Mutations in a nanobody directed at a fungal polysaccharide biosynthesis domain

The target was a fungal polysaccharide biosynthesis domain-containing protein, possibly a single domain of a longer chain.

Target sequence: MHHAETYFKLISSFDASKLRLTNIDDEILKDFEENFPEIDVLHLDEKHFKTPEAKEKWRVWINKYEKRVNEFNFGSLIRTDARDDYTEQNTMFGVRMQFYAIEIARNKKGLNDAVRKQ

Starting nanobody (VHH) sequence: EVQLVESGGGLVQPGGSLRLSCAASGRTFSSYEMAWFRQAPGQEREFVAGINVIGGRPLYADSVRGRFTNSRDNSKNTLYLQMNSLRAEDTAVYYCAARDLIDYSDDYGPSEFNYWGQGTLVTVSS

Computed backbone of the complex, before any changes:
């Protein structure tokens, strides 16, 4: 998808820790860490996203942002391992709010430095 | 909320062709996954065709593969089903269905879809 390609160019070309993905990144990150402590953002485990229980937990969380984040529920591609590119094996389908939660956390922790050129 | 409106059903002879349309309103394809189902008299609804949301690859039930072509026009928010080489057993009410993208999975059973059109009748008969 075009969104993932554009995003990957940004994190591979610039200091990802300085990127703002939304106007409320700090709030999203705090809320995500409080509600999803089980998720290791370096390497995602699909059980935390794709089981019926996980989907319902995510749905409730995502819907809180309906009036606050543009395109909050659009489809998004999410890299499973922060250290690799968007290859077929390293890509999970998700929703835009999941993408924001994961990538904001990755950027704050410096985890996207692994794909930065140079 | 999404509304789904099917059109294009009718009476056609065996071997004939028909094109169904499903217009979606409310939200773009970027927030929903859509598919075609059908229900013949006395039978449960069954999956007919879909489009994989990741790669855009068409998916077909074995009974229609090679005869039906599923496609979409994102600018019109419309899903199409081109039905060729129609047979009497294709007689059914055809439904357009949708689900939120958080619910995406490889399971295309009718219980996995939350939004349904009213259906359009296709009759294949001499």
């Amino acid at each position: 998808m075009h969104h993932a390609e554009t995003y990957f160019k940004l994190i591979s070309s610039f200091d990802a820790s300085k990127l703002r993905l939304t106007n409320i990144d700090d709030e999203i990150l705090k809320d995500f860490e409080e509600n999803f402590p089980e998720i290791d953002v370096l390497h995602l485990d699909e059980k935390h996203f794709k089981t019926p229980e996980a989907k319902e937990k995510w749905r409730v969380w995502i819907n809180k942002y309906e009036k606050r984040v543009n395109e909050f529920n659009f489809g998004s591609l999410i890299r499973t391992d922060a250290r690799d590119d968007y290859t077929e094996q390293n890509t999970m389908f998700g929703v835009r709010m999941q993408f924001y939660a994961i990538e904001i956390a990755r950027n704050k922790k410096g985890l996207n430095d692994a794909v930065r050129k140079q | 909320e999404v509304q789904l409106v099917e059109s294009g059903g009718g009476l056609v002879q065996p071997g004939g062709s028909l094109r169904l349309s499903c217009a979606a309103s409310g939200r773009t394809f970027s927030s929903y996954e859509m598919a075609w189902f059908r229900q013949a008299p006395g039978q449960e609804r069954e999956f007919v065709a879909g489009i994989n949301v990741i790669g855009g690859r068409p998916l077909y039930a074995d009974s229609v593969r090679g005869r039906f072509t599923n496609s979409r026009d994102n600018s019109k928010n419309t899903l199409y089903l081109q039905m060729n080489s129609l047979r009497a057993e294709d007689t059914a009410v055809y439904y357009c269905a949708a689900r939120d993208l958080i619910d995406y999975s490889d399971d295309y059973g009718p219980s996995e879809f939350n939004y349904w059109g009213q259906g359009t009748l296709v009759t294949v008969s001499s």

The site combined a helical surface bearing K55 and R59 with loop residue F74 and strand residues G75, F93 and V95. Initially, the binder's CDR1 lay against F74, CDR2 against F93, and CDR3 against F93, V95 and the helix. Residues are numbered sequentially along each chain, not by an antibody scheme. Every structure and binding outcome described here was computed rather than measured. Each variant was built on the incumbent, the best design up to that point, and compared with it.

1. The D103->Y variant, in CDR3, showed predicted binding on a par with the incumbent. The aspartate had formed a salt bridge with target R59. Tyrosine instead packed against K55 and R59 and hydrogen-bonded to E56 and R59, while binder I102 gained contact with target W58 and R59. These contacts may have offset the lost charge pair.

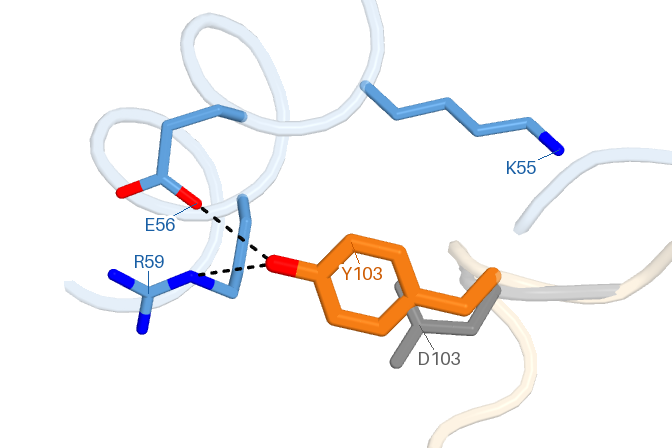
D103->Y with target K55, E56 and R59, showing the old side chain in gray, the new one in orange and target residues in blue. Each close-up shows one of several predicted models, with close polar atoms joined by dashes; some don't hold up in repeat predictions, and the text doesn't count them.

2. With S30->M in CDR1, predicted affinity stayed about where it was. Both residues rested against target F74, but serine's backbone hydrogen bond to the G75 backbone disappeared. The longer, nonpolar side chain brought no evident advantage.

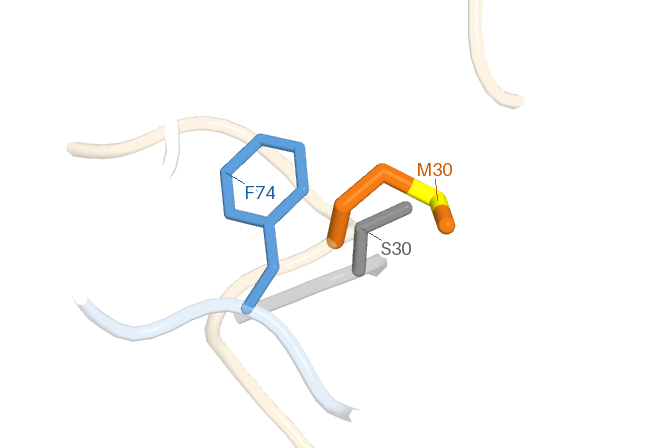
S30->M beside target F74.

3. R57->S in CDR2 left the modelled interaction essentially undisturbed. Neither residue touched the target consistently, which probably explains why the charge was dispensable.

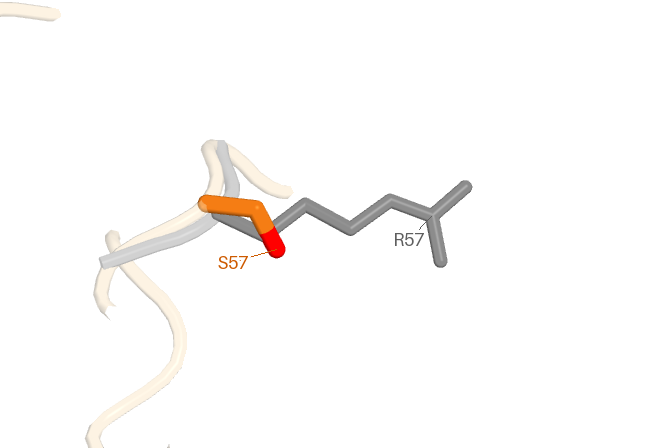
R57->S, with the old binder laid onto the new pose and no target residue near enough to draw.

4. The I102->L variant's predicted affinity sank below the incumbent's. Isoleucine in this CDR3 position had packed against target V95; leucine lay against K55, W58 and R59, and the pose shifted. Binder V53 and L101 left target F93 and binder S30 left F74, while binder V53 and I54 moved against G75. Moving the side-chain branch apparently disturbed the fit well beyond this residue.

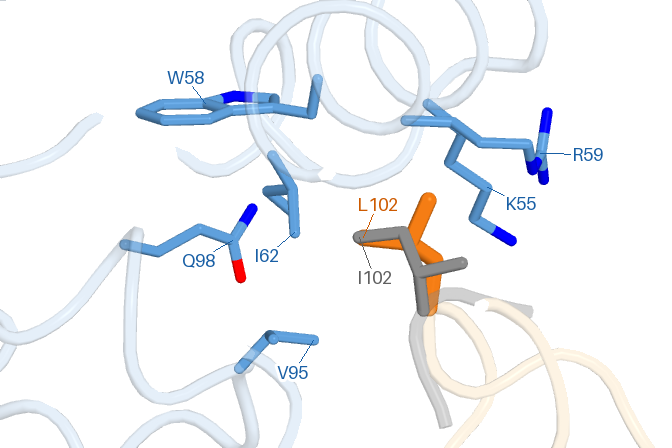
I102->L with target K55, W58, R59, I62, V95 and Q98.

5. When T28->L was introduced in CDR1, the prediction was little or no change. Threonine and leucine both merely grazed target F74, so the added hydrophobic surface probably had little to bury against.

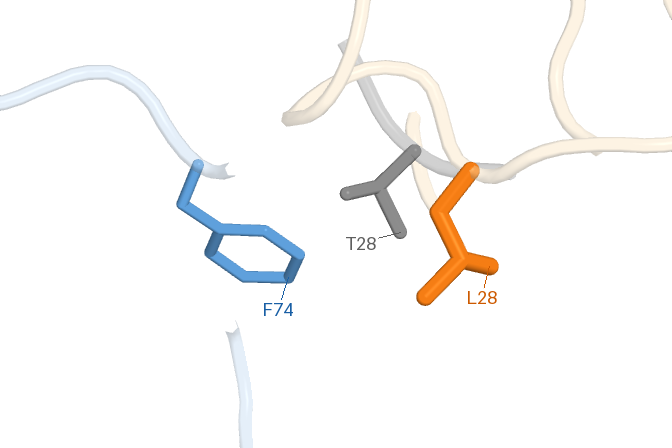
T28->L near target F74.

6. For R27->D + S30->V, both in CDR1, the result was a large loss in predicted binding. Binder R27 had formed a salt bridge with target E66, and S30 had contacted F74 and G75. The variant could not be placed with confidence, so its contacts were unknown. Repulsion between aspartate and E66 was plausible, but the two mutations were not separated.

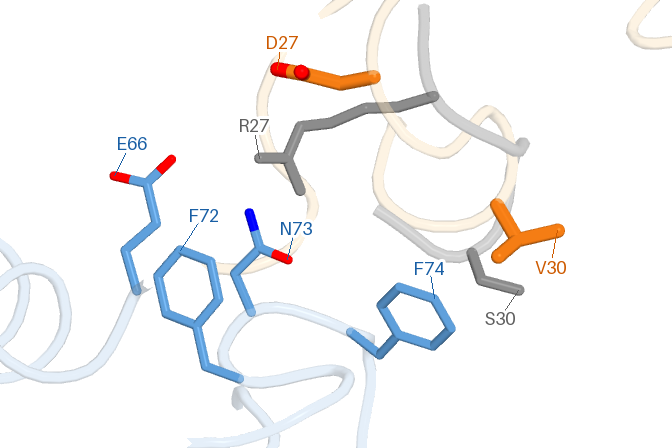
R27->D + S30->V laid onto the earlier design's pose, with target E66, F72, N73 and F74.

7. With G55->N in CDR2, predicted affinity rose, and the variant became the incumbent. Neither glycine nor asparagine made a stable target contact, so the contacts did not explain the gain. Replacing glycine may have restricted the loop's flexibility.

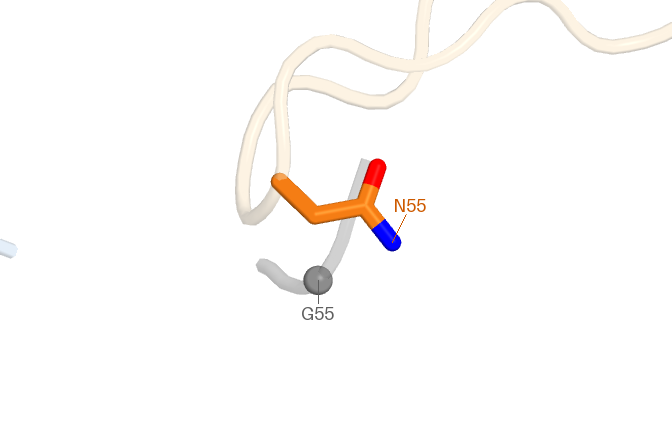
G55->N, with no target residue near enough to draw.

8. R27->K left the computed interaction much as it was. In the new incumbent, binder R27 only brushed target F72 and N73, and lysine made no lasting contact. Binder S31 gained a hydrogen bond to target N73 without an overall benefit. Arginine itself thus appeared unnecessary here.

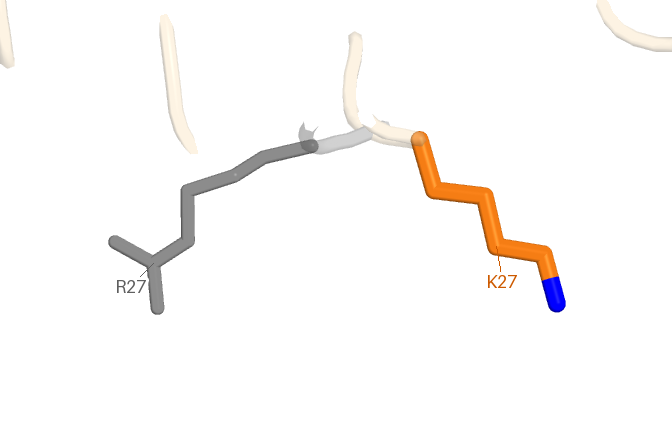
R27->K, with the old binder laid onto the new pose and no target residue near enough to draw.

9. The L101->E variant's predicted affinity fell below the incumbent's. This CDR3 leucine had packed against target F74 and F93; glutamate hydrogen-bonded to N63 and N73 instead, and the pose moved. Despite new backbone hydrogen bonds, the binder lost the contacts of S30 with target F74, I102 with V95 and D103 with R59, and its R27 approached the like-charged R59. A charged side chain was probably ill-suited to this aromatic patch.

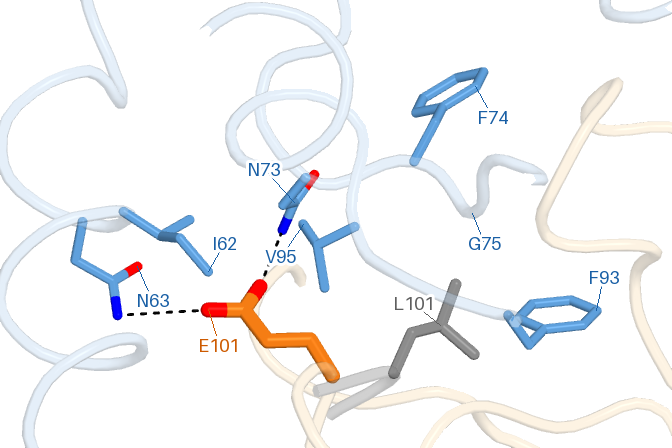
L101->E with target I62, N63, N73, F74, G75, F93 and V95.

10. On introducing S30->T + D103->S, the verdict for predicted binding was no appreciable change. Threonine kept the contact with target F74, and serine replaced the R59 salt bridge with a hydrogen bond. Binder I102 gained packing against target K55, R59 and I62, while binder L101 lost F74. Again, position 103 did not appear to need a charge.

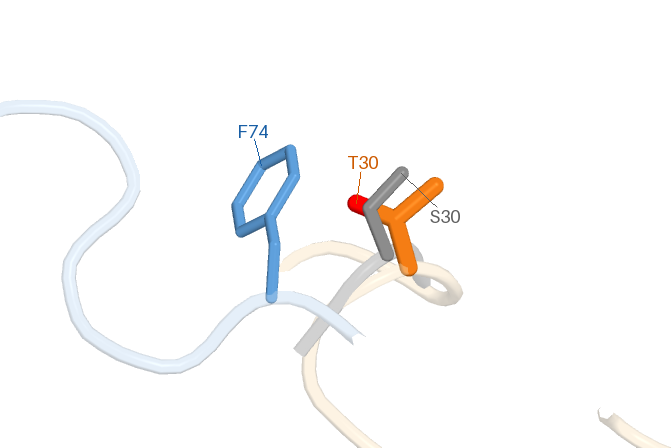
S30->T beside target F74.

11. For D103->W, the result was parity in predicted binding. Tryptophan gave up the salt bridge and lay against target K55, E56 and R59. Binder S30 regained its backbone bond to target G75 and I102 reached R59 and I62, but L101 lost F74. Tolerance of serine, tyrosine and tryptophan suggested a roomy position.

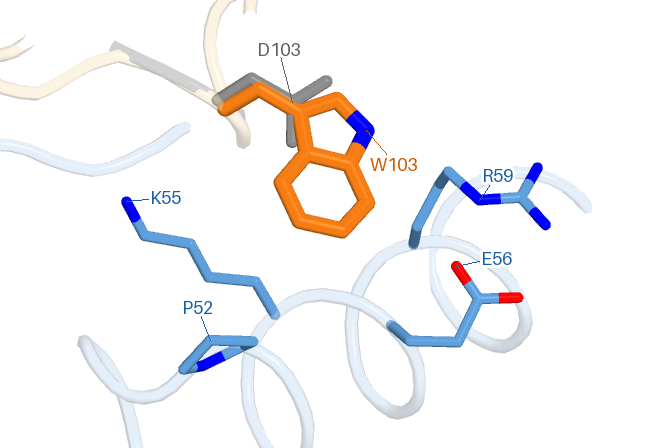
D103->W with target P52, K55, E56 and R59.

12. With G56->L + Y104->H, predicted affinity rose, and both mutations were carried forward. Position 56 in CDR2 had no consistent target contact before or after. In CDR3, histidine preserved tyrosine's packing against target F93 and made a backbone hydrogen bond to K55, as tyrosine had in the starting design. Binder S31 also bonded to target N73. The smaller ring or the loss of another glycine might have helped, but neither was tested alone.

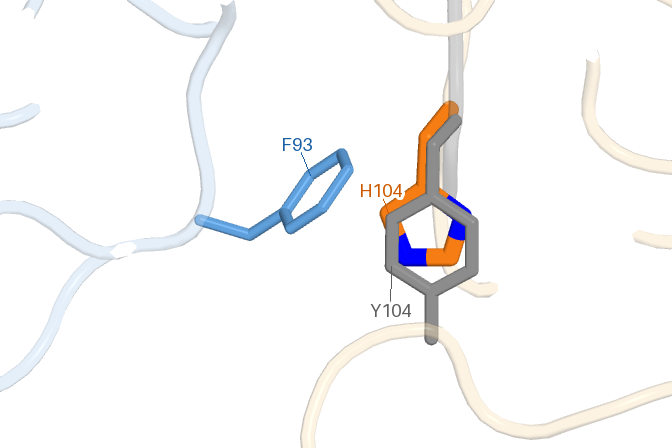
Y104->H beside target F93.

13. I102->L, made on this incumbent, undermined the modelled interaction. Leucine retained target V95 this time and added K55 and R59, yet the pose shifted again. Binder L101 lost target F74 and F93, and S30 lost F74; new contacts, including a salt bridge from binder D103 to target K55, did not compensate. The repeat suggested that isoleucine's shape helped seat the binder on the aromatic patch.

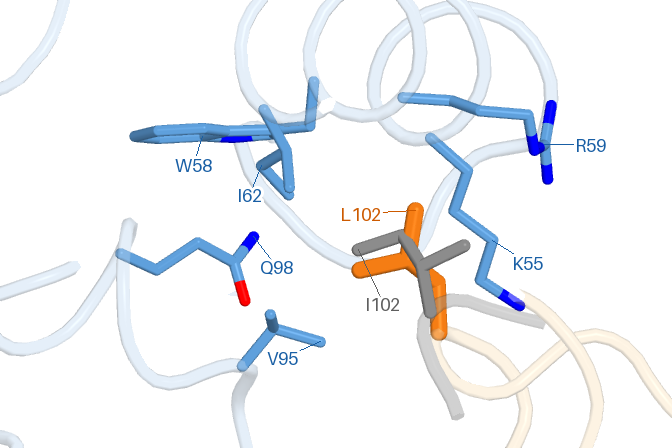
I102->L with target K55, W58, R59, I62, V95 and Q98.

14. The I54->V + D100->S variant's predicted affinity dropped below the incumbent's. In CDR2, isoleucine had packed against target L77 and F93, whereas the shorter valine only skimmed these and M1. In CDR3, serine lost aspartate's salt bridge with target R59, and neighbouring L101 lost F74. Either mutation could have been responsible.

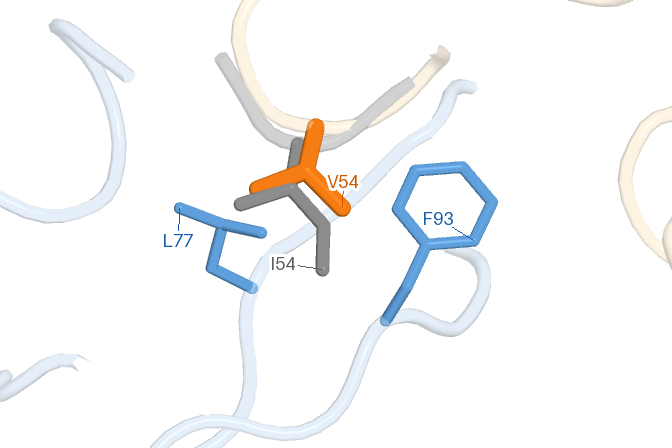
I54->V with target L77 and F93.

15. When L101->N was introduced, the prediction was a large improvement, and this variant became the incumbent. Leucine had contacted target F74 and F93; asparagine kept F93, added G75 and hydrogen-bonded to the N73 backbone. Binder I54 moved from target L77 to T91, and binder N55 now bonded to target E88. Unlike the longer, charged glutamate, a compact neutral amide could apparently satisfy the target's backbone while remaining against F93.

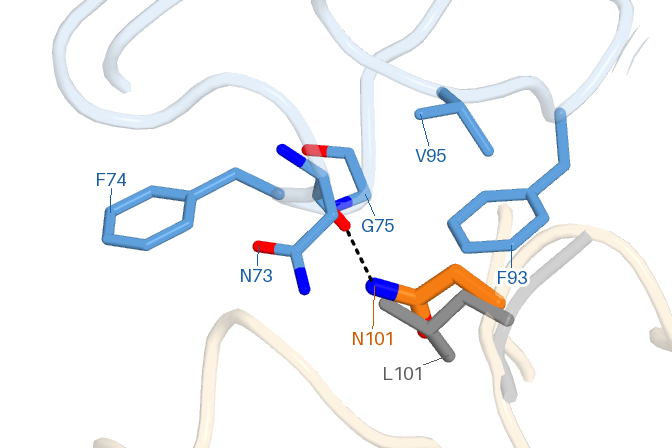
L101->N with target N73, F74, G75, F93 and V95.

16. For D100->P, predicted binding was about level with the incumbent. Proline lost the salt bridge to target R59 and made no regular contact, while binder R27 gained a hydrogen bond to target N70 and I102 reached I62. This tolerance pointed toward I54->V as the cause of the loss in variant 14, although proline and serine need not behave alike.

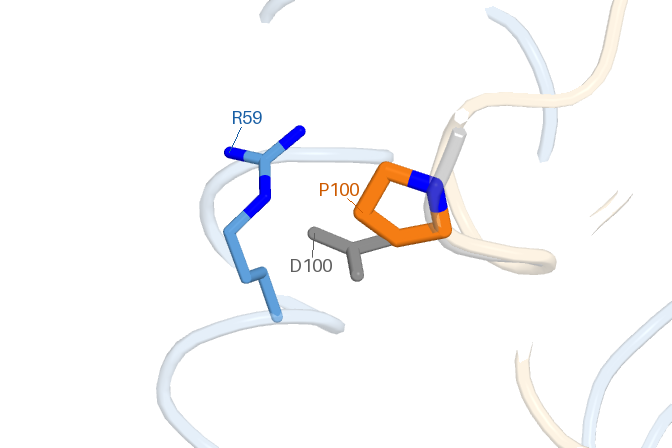
D100->P near target R59.

17. With S31->I in CDR1, predicted affinity fell sharply. Serine had hydrogen-bonded to target N73; isoleucine lay against L10 and F14, outside the previous site, in a shifted pose. The bond from binder N55 to target E88 and the packing of I102 against V95 both vanished. A bulkier side chain without a hydroxyl probably could not fit serine's place.

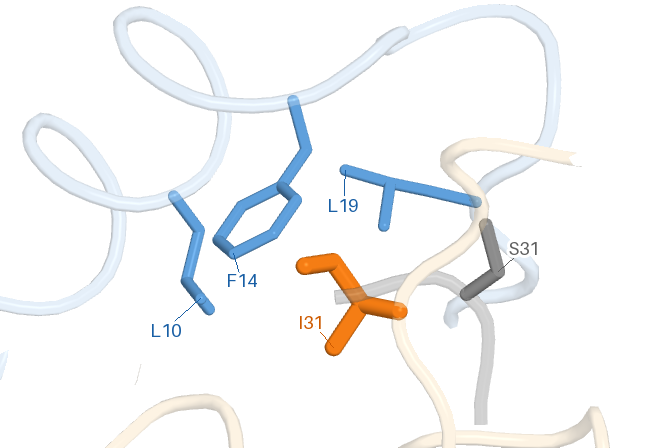
S31->I, with the old binder laid onto the new pose, beside target L10, F14 and L19.

The best design was variant 15, carrying G55->N + G56->L + L101->N + Y104->H. It had a confidently modelled interface and was predicted to bind far better than the starting nanobody.

Final sequence: EVQLVESGGGLVQPGGSLRLSCAASGRTFSSYEMAWFRQAPGQEREFVAGINVINLRPLYADSVRGRFTNSRDNSKNTLYLQMNSLRAEDTAVYYCAARDNIDHSDDYGPSEFNYWGQGTLVTVSS

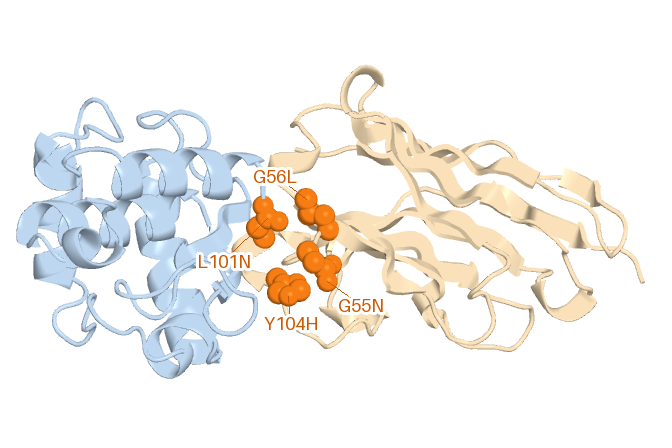
The final complex, with the target in pale blue, the binder in pale orange and side chains that differ from the start as orange spheres.

Overall, the predictions favored a binder that surrounded target F93, here with V53, I54, N101 and H104, and hydrogen-bonded to the nearby N73 and G75. They favored a compact neutral amide at binder position 101, isoleucine at 102 against target V95, and a small polar residue at 31 facing N73. Asparagine at 55, which eventually reached target E88, was also favored, as was leucine at 56 together with histidine at 104 and, less certainly, isoleucine at 54. Binder positions 28 and 57 accepted the substitutions tried, position 30 accepted methionine or threonine against target F74, and either salt bridge to target R59, from 100 or 103, could be given up on its own. The changes to avoid, on these predictions, were glutamate at 101, leucine at 102, isoleucine at 31, and the pairs R27->D + S30->V and I54->V + D100->S.